# Editing a nanobody against a helix-turn-helix protein

The target is a helix-turn-helix type 11 domain-containing protein from Denitrovibrio acetiphilus, possibly a single domain of it.

Target sequence: MEKAERNIIVNEYYEPSKPDFMDKKRLAEELCVSTQTIDNFVKSMKFKEEVHYIREKRILRFYYPQIRKDFAPKLASL

Starting nanobody (VHH): QVQLQESGGGLVQAGGSLRLSCAASGNTESIYSTGWYRQAPGKEREFVAGIFREYTSYADSVKGRFTISRDNAKNTVYLQMNSLKPEDTAVYYCAAFQFYSSRHYWGQGTQVTVSS

Folding the sequences together gives this model.
């Protein structure tokens, strides 16, 4: 993953779009948390199977659009 | 647009403490996640600590020594670094993320140097 080099307010045309499905490491980066914190969200059911992620054998694939929808500050809080 | 400004770096002896600050300005209402990353020369940037909503998170290498906190009235996030070790020497970057944008905002970095 590249990203550290694009830290400025100009020229966003080269910033890659966020993928809909993320592995745990990528999601942890998007949320500024450790992967252990992502694991804890799964264990505590803050992230729910078939809503926020799907399980394929030993691999979790996180569905970022639903996570964003459910965990963003709701517009009602504004 | 969001602007991030780090401060509080410097030279400190091993075992000492520093507190880093990350002041945010601009359209800060849409920021949901703020964190600290660090990069030593010749190494990849690594996660240090972050705040996501009410949750805090730490890299294993800093747990128990570093504490992240936020003052929403000042739009500022702090990293209190205690029991510093030479391996903590790095440029520390503040980063902020918005859910509805593909933009990542980063500060210019502040140098932390821990001498033995």
């Amino acid at each position: 993953m590249e990203k550290a080099e694009r830290n400025i307010i100009v020229n966003e045309y080269y910033e890659p779009s966020k993928p809909d499905f993320m592995d745990k490491k990528r999601l942890a980066e998007e949320l500024c948390v450790s992967t252990q914190t992502i694991d804890n969200f799964v264990k505590s059911m803050k992230f729910k199977e078939e809503v926020h992620y799907i399980r394929e054998k030993r691999i979790l694939r996180f569905y970022y659009p639903q996570i964003r929808k459910d965990f963003a500050p709701k517009l009602a809080s504004l | 647009q969001v602007q991030l400004q780090e401060s509080g770096g410097g030279l400190v002896q091993a075992g000492g403490s520093l507190r880093l600050s990350c002041a945010a300005s601009g359209n800060t209402e849409s920021i949901y996640s703020t964190g600290w990353y660090r990069q030593a020369p010749g190494k990849e940037r690594e996660f240090v600590a972050g705040i996501f909503r009410e949750y805090t998170s730490y890299a294993d290498s800093v747990k128990g020594r570093f504490t992240i906190s936020r003052d929403n009235a000042k739009n500022t996030v702090y990293l209190q670094m205690n029991s510093l070790k030479p391996e903590d020497t790095a440029v520390y970057y503040c980063a902020a993320f918005q859910f509805y944008s593909s933009r990542h905002y980063w500060g210019q970095g502040t140098q932390v140097t821990v001498s033995s």

Residues are numbered sequentially along each chain, without an antibody numbering scheme. The site includes the target's hydrophobic Leu31, Val33, Phe41 and Phe71, with Cys32, Ser34 and Thr37 nearby. It also takes in Ala72 and Pro73 in a loop, and the charged Lys18, Glu30 and Arg68. The nanobody meets it with all three variable loops, CDR1 to CDR3, and with framework residues such as Phe47.

All structures and outcomes here are computed, so even a plausible effect on binding remains an unmeasured prediction. Each design is made from, and compared with, the best so far, called the reference, which is initially the starting nanobody. Edited residues always belong to the binder, and the partners they touch belong to the target.

## Design 1: F52I

Phe52 in CDR2 lies against the target's Leu31, Val33, Phe41 and Phe71. With isoleucine there, the design is less likely to bind, by the model, and has no dependable pose. Isoleucine is hydrophobic but smaller, and may fill this patch less well with the surrounding loops as they stand.

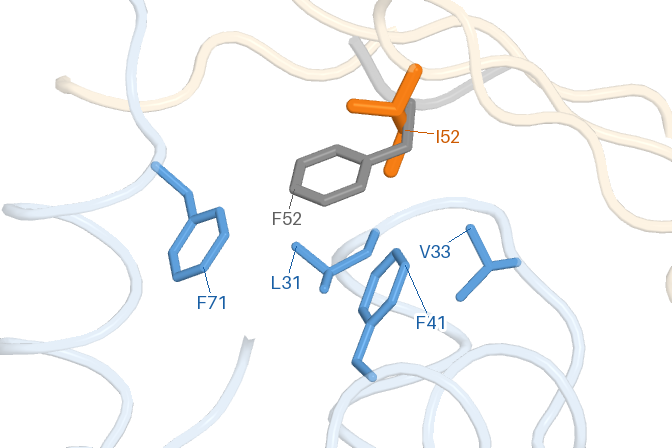
F52I, overlaid on the earlier pose by target Leu31, Val33, Phe41 and Phe71, with the old side chain gray, the new one orange and target residues blue. Throughout, dashed lines are the polar contacts of just the one model drawn; a bond that most other predictions lack is treated as absent in the text.

## Design 2: Y32V and F52V

Valine replaces both Phe52 and CDR1's Tyr32, which rests on the target's Leu31 and Pro73. The model finds binding less likely and cannot place the nanobody reliably. Shortening two neighbors may leave too much empty space, though their effects cannot be separated.

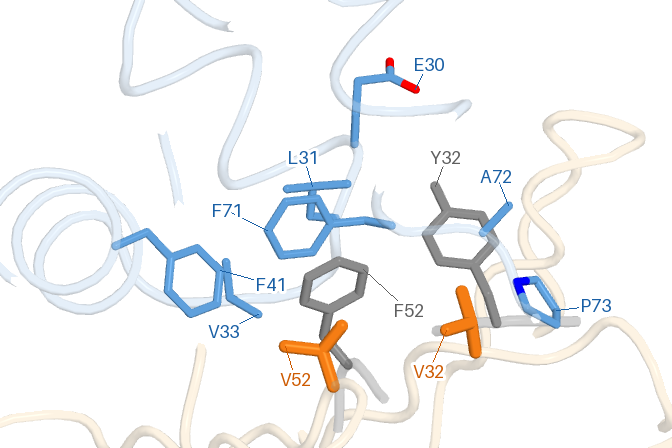
Y32V and F52V near target Leu31, Val33, Phe41, Phe71 and Pro73.

## Design 3: R103Y

Arg103 in CDR3 forms a salt bridge with the target's Glu12. Tyrosine leaves the modelled likelihood of binding about the same, and the reference stays. The ring lies against Glu12 and Tyr14, while the binder's Ser102 reaches Tyr14 and its Tyr32 gains packing and a hydrogen bond with Phe71. The salt bridge appears replaceable, perhaps because these contacts compensate.

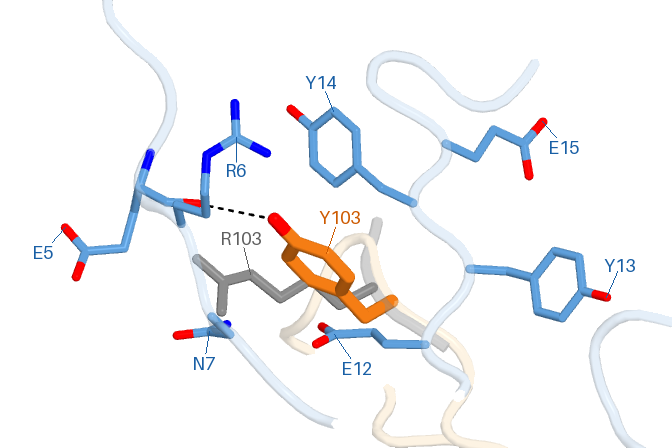
R103Y beside target Glu12 and Tyr14.

## Design 4: F97W

Phe97 in CDR3 leans on the target's Glu30, and tryptophan enlarges its ring. Binding becomes less likely, by the model, and no trustworthy pose emerges. There may be too little room here for the extra bulk.

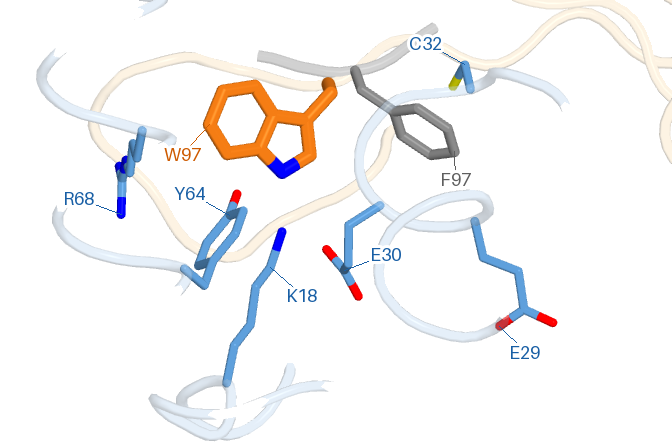
F97W near target Glu29, Glu30 and Cys32.

## Design 5: F52H and F99E

Histidine replaces Phe52 on the hydrophobic patch. Glutamate replaces CDR3's Phe99, which touches the target's Arg68, Phe71, Ala72 and Pro73 and hydrogen-bonds to Arg68 through its backbone. The model rates the pair less likely to bind and leaves the pose uncertain. A polar ring plausibly suits the patch poorly, but neither edit is isolated.

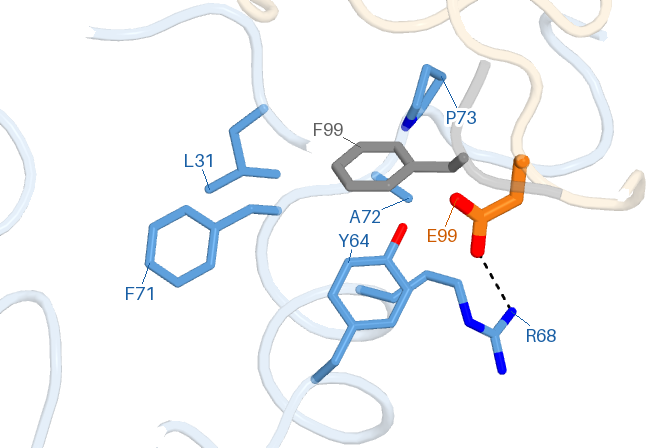
F99E near target Arg68, Phe71, Ala72 and Pro73.

## Design 6: S57G

Ser57 in CDR2 touches the target's Val33 and hydrogen-bonds with Thr37 and with both the backbone and side chain of Ser34. Glycine makes binding less likely, by the model, with no settled pose. Losing the hydroxyl probably weakens this polar network, and glycine may also loosen the backbone.

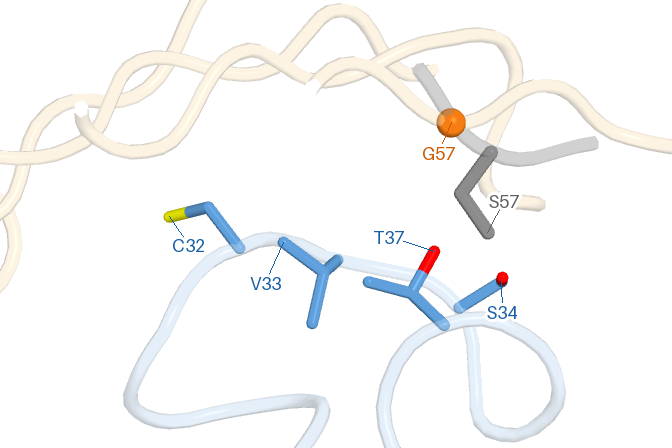
S57G beside target Val33, Ser34 and Thr37.

## Design 7: S33E, R53F and F97V

Ser33 in CDR1 touches the target's Cys32. Arg53 in CDR2 lies along Phe71 and hydrogen-bonds to its backbone, and Phe97 meets Glu30. The edited nanobody is less likely to bind, according to the model, which cannot position it with confidence. A new charge near hydrophobic residues could be responsible, but so could either other edit.

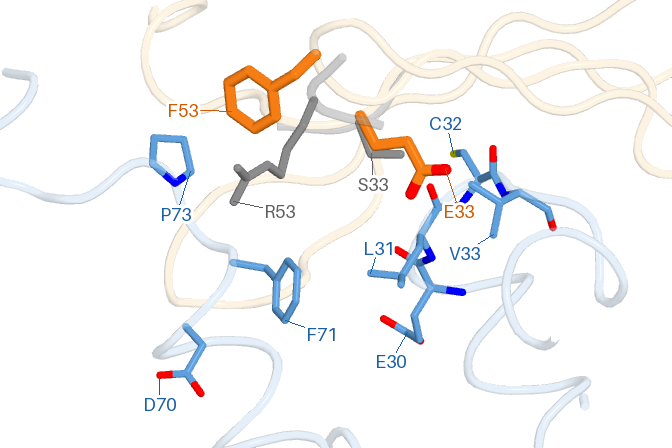
S33E and R53F, overlaid on the earlier pose near target Leu31, Cys32 and Phe71.

## Design 8: G50P and F97V

Gly50 in CDR2 only grazes the target's Cys32. It becomes proline, while valine shortens the side chain facing Glu30. The modelled chance of binding falls, and the pose is unresolved. Proline may strain the backbone, although F97V could also account for the result.

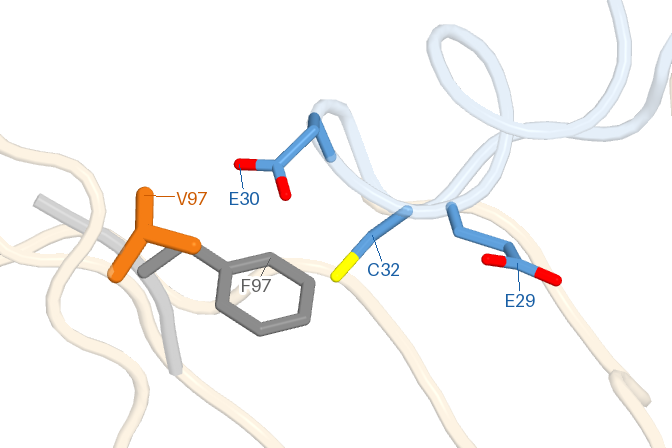
F97V, overlaid on the earlier pose near target Glu29, Glu30 and Cys32.

## Design 9: R53H and F97Y

Histidine replaces Arg53 beside the target's Phe71, and tyrosine adds a hydroxyl to the ring beside Glu30. By the model, this design is less likely to bind, and its placement is unreliable. Tyrosine, like tryptophan, may crowd position 97, though R53H could contribute.

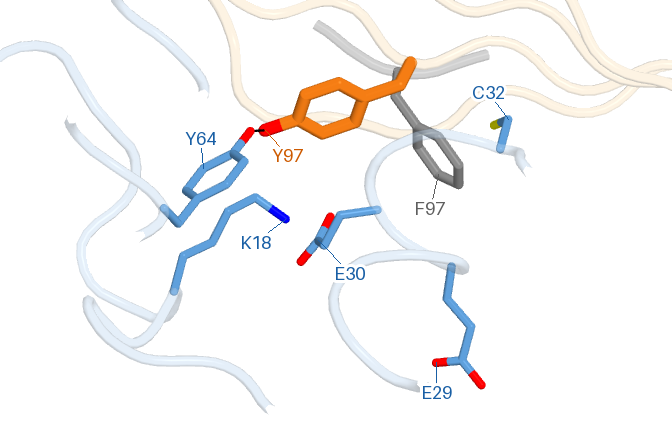
F97Y near target Lys18, Glu30 and Tyr64.

## Design 10: S57G, S102R and R103I

These edits remove the Ser57 hydroxyl and the Arg103 salt bridge, and put arginine at CDR3's Ser102, which brushes the target's Glu15, Pro16 and Lys18. The model judges binding less likely and gives no firm pose. S57G does that alone, so little can be learned about the other edits.

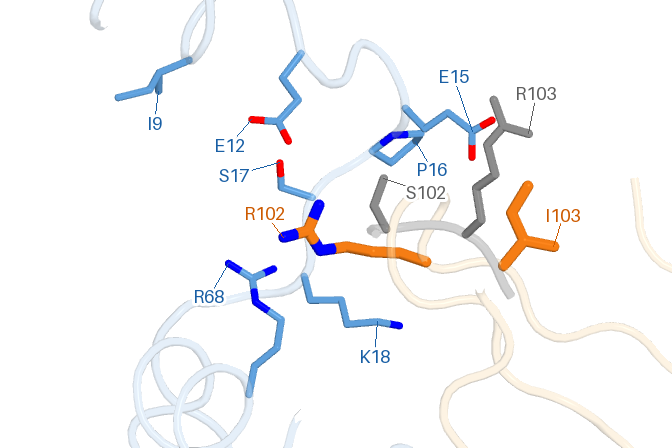
S102R and R103I near target Glu12, Glu15, Pro16 and Lys18.

## Design 11: R53I and S102N

Isoleucine replaces Arg53 at the target's Phe71, and asparagine replaces Ser102 near Lys18. The design is about as likely to bind, by the model, so the reference is unchanged.

In a shifted pose, Ile53 still touches Phe71 but has no hydrogen bond to it. Asn102 lies against Lys18 and Arg68, and hydrogen-bonds to Tyr64 and, through its backbone, to Lys18. The binder's Ser33 gains Leu31, while its Phe99 leaves Pro73. Gains and losses may simply cancel.

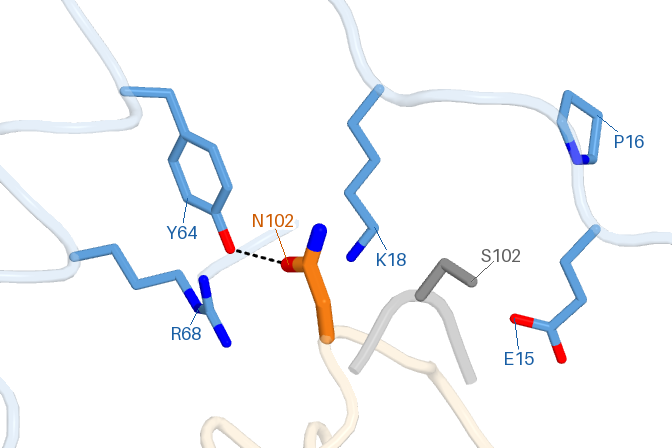
S102N among target Lys18, Tyr64 and Arg68.

## Design 12: F52W, T56L and F99L

Tryptophan enlarges Phe52 on the hydrophobic patch, and leucine replaces both Phe99, by the target's Arg68, and CDR2's Thr56, which skims Thr37. Binding is less likely in the model, with no convincing pose. Tryptophan may overfill the patch, but the cause cannot be assigned.

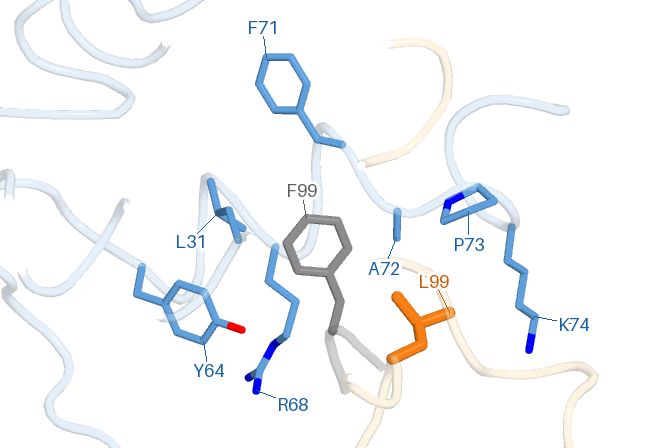
F99L near target Arg68, Phe71, Ala72 and Pro73.

## Design 13: T34S and G50N

The binder's Thr34, in CDR1, and Gly50 each make only glancing contact with the target's Cys32. Editing both lowers the modelled likelihood of binding and leaves the pose in doubt. Such faint contacts do not explain this, and the residues may instead help shape the loops.

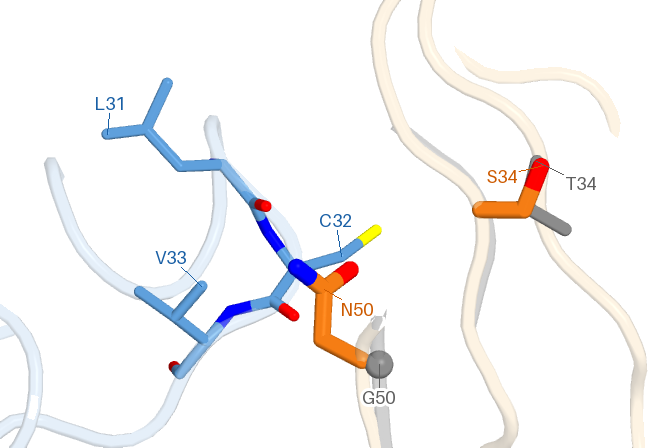
T34S and G50N, overlaid on the earlier pose near target Leu31, Cys32 and Val33.

## Design 14: T34A, S102A and R103L

Nonpolar side chains replace Thr34 near the target's Cys32, Ser102 near Lys18, and Arg103 at Glu12. The model considers the result less likely to bind and finds no secure placement. Since R103Y is tolerated, the lost salt bridge alone is an unconvincing explanation.

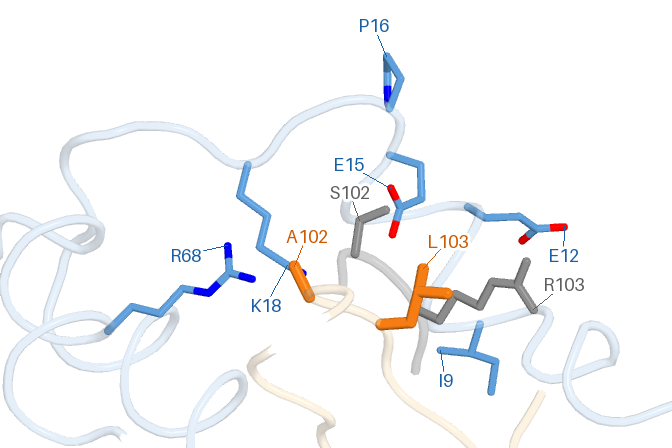
S102A and R103L near target Glu12, Glu15 and Lys18.

## Design 15: F99E and Y100M

Glutamate again replaces Phe99, now with methionine at CDR3's Tyr100, which lightly touches the target's Arg68 and Ala72. The model sees little change in the likelihood of binding, and the reference stands. Glu99 lies against Arg68 and Ala72, without the backbone hydrogen bond or the Phe71 and Pro73 contacts. Met100 has no lasting partner. A ring at 99 thus seems dispensable, which casts suspicion on F52H in design 5.

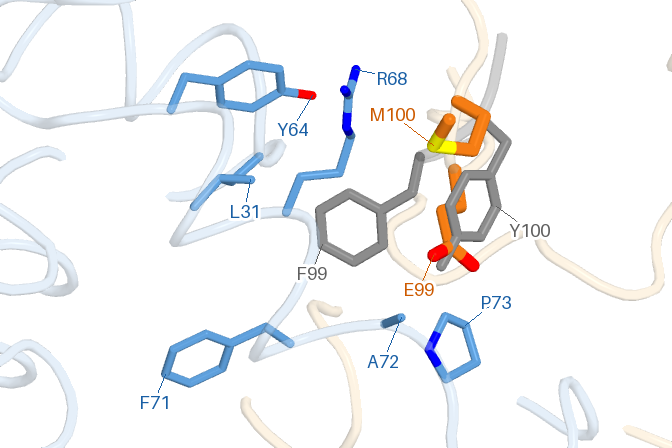
F99E and Y100M near target Arg68, Phe71, Ala72 and Pro73.

## Design 16: F97L and F99A

Two CDR3 rings are removed together: Phe97 at the target's Glu30, and Phe99 along Arg68, Phe71, Ala72 and Pro73. This design is far more likely to bind, by the model, and becomes the reference, carrying both edits forward.

The pose shifts. Leu97 only brushes Glu30, Leu31 and Tyr64, while Ala99 keeps the backbone hydrogen bond to Arg68 and touches Pro73. The binder's Tyr32 now hydrogen-bonds to Arg68 and lies against Phe71 and Ala72. Its Ser33 loses Cys32, and its Ser57 loses a hydrogen bond to Ser34. Smaller side chains may let the loops settle more comfortably, but neither edit can be credited alone.

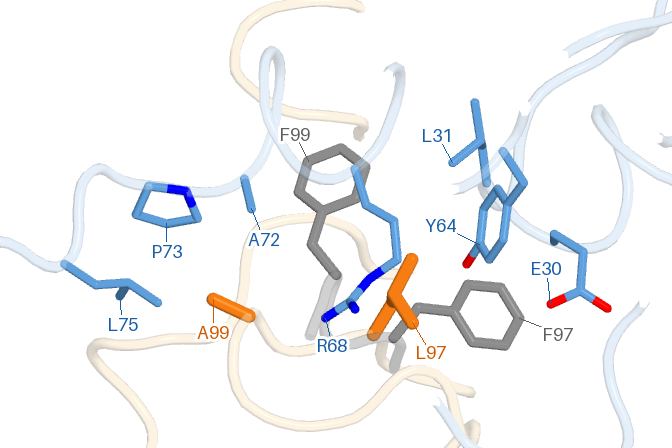
F97L and F99A near target Glu30, Leu31, Arg68 and Pro73, with the old binder overlaid on the new pose.

## Design 17: T28I, Y32L and Y100D

In the reference, CDR1's Thr28 has no stable target contact. Tyr32 hydrogen-bonds to the target's Arg68 and touches Phe71, Ala72 and Pro73, while Tyr100 rests on Leu75 and Leu78. The model finds the edited design more likely to bind, and it becomes the reference with all three edits.

Ile28 still has no steady partner, Leu32 keeps Phe71, and Asp100 just reaches Arg68. The binder's Ser33 meets Leu31 and Cys32, and its Ser57 regains the hydrogen bond to Ser34 while packing less against it. Its Gln98 and Ser101 lose backbone hydrogen bonds to Arg68. Leucine suits a hydrophobic partner and aspartate complements arginine's charge, but the contacts do not clearly explain the gain.

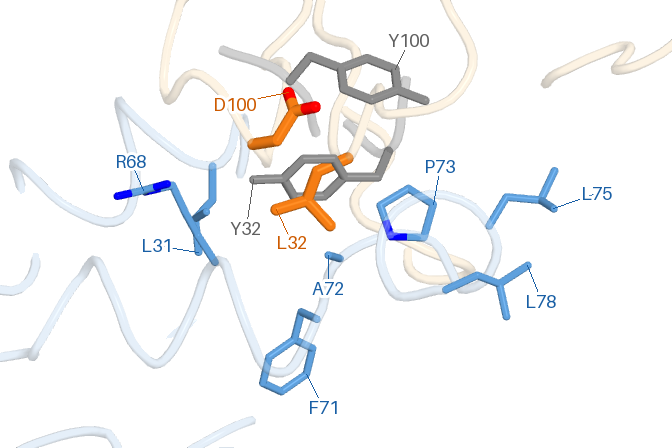
Y32L and Y100D near target Arg68, Phe71, Leu75 and Leu78.

## Design 18: G50V, Y55F and A99G

Valine adds bulk at Gly50, near the target's Cys32. Phenylalanine removes the hydroxyl from CDR2's Tyr55, which lies against Phe41 and Lys46. Glycine replaces Ala99, which touches Ala72 and hydrogen-bonds to Arg68 through its backbone. Binding is far less likely, by the model, and no credible pose remains. Every replacement of Gly50 has accompanied a decline, hinting at limited room, but none is tested alone.

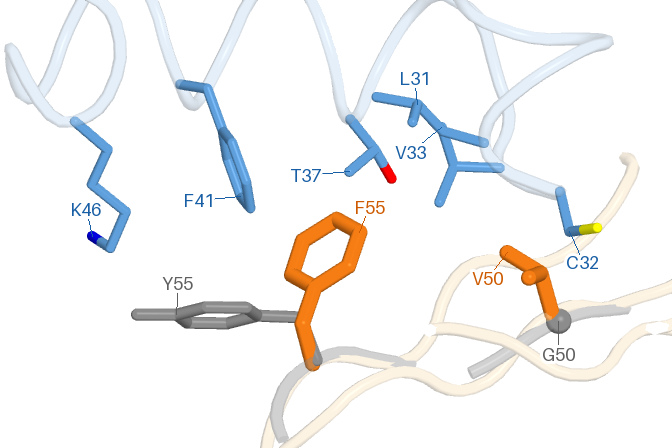
G50V and Y55F, overlaid on the earlier pose near target Cys32, Phe41 and Lys46.

## Design 19: F52I

Phe52 still lies against the target's Leu31, Val33, Phe41 and Phe71, and isoleucine now replaces it in the current reference. The design is more likely to bind, by the model, and becomes the reference.

Ile52 keeps all of those partners. The binder's Leu32 gains Ala72 and its Ser57 packs against Thr37, while its Ser33 loses packing with Leu31 and Cys32 and its framework Tyr37 leaves Cys32. The same edit is unfavorable in design 1, so its value depends on context. The intervening edits probably reseat the nanobody so that a smaller side chain fits.

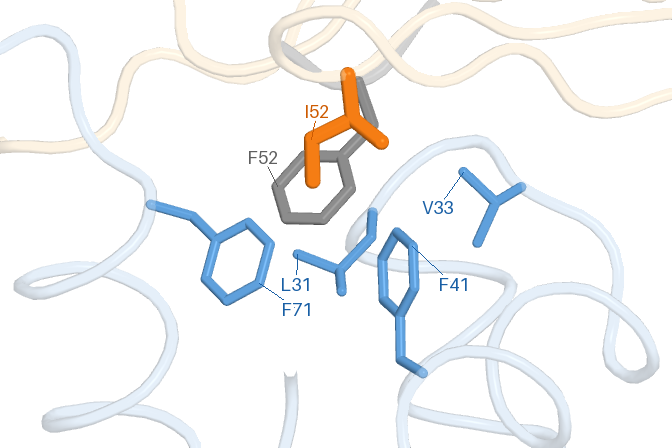
F52I among target Leu31, Val33, Phe41 and Phe71.

## The resulting nanobody

Design 19 is the best overall, carrying T28I, Y32L, F52I, F97L, F99A and Y100D. By the model, it is far more likely to bind than the starting nanobody, and its interface is predicted with confidence.

Final sequence: QVQLQESGGGLVQAGGSLRLSCAASGNIESILSTGWYRQAPGKEREFVAGIIREYTSYADSVKGRFTISRDNAKNTVYLQMNSLKPEDTAVYYCAALQADSSRHYWGQGTQVTVSS

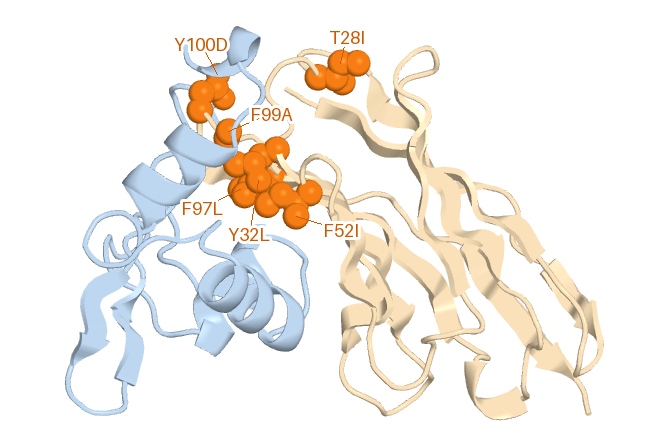
The final complex, with the target pale blue, the binder pale orange and side chains that differ from the start as orange spheres.

## What this target wants from a binder

The predictions favor hydrophobic side chains over the target's Leu31, Val33, Phe41 and Phe71. The binder's Ile52 sits centrally, with Leu32 against Arg68, Phe71 and Ala72, and Leu97 against Leu31. Its Phe47 covers Cys32 through Ser34, Tyr55 meets Phe41 and Lys46, and Arg53 lies along Phe71.

Polar contacts surround this core. The predictions favor keeping the binder's Ser57, a small hydroxyl-bearing residue, for the target's Ser34 and Thr37. The binder's Ser33 hydrogen-bonds to the Leu31 backbone, and its His104 to Lys18 and the Glu30 backbone. The backbones of its Ala99 and Ser102 engage Arg68 and Lys18, respectively.

The largest predicted gain comes with leucine at binder position 97 and alanine at 99 together. The predictions disfavor tryptophan at 97 and glycine at 57. From combined edits only, they also caution against replacing Gly50 or Thr34, or making position 52 polar or very large. They favor side chains sized to fit with their neighbors, so an edit that fares poorly in one background can merit another test once the surrounding loops change.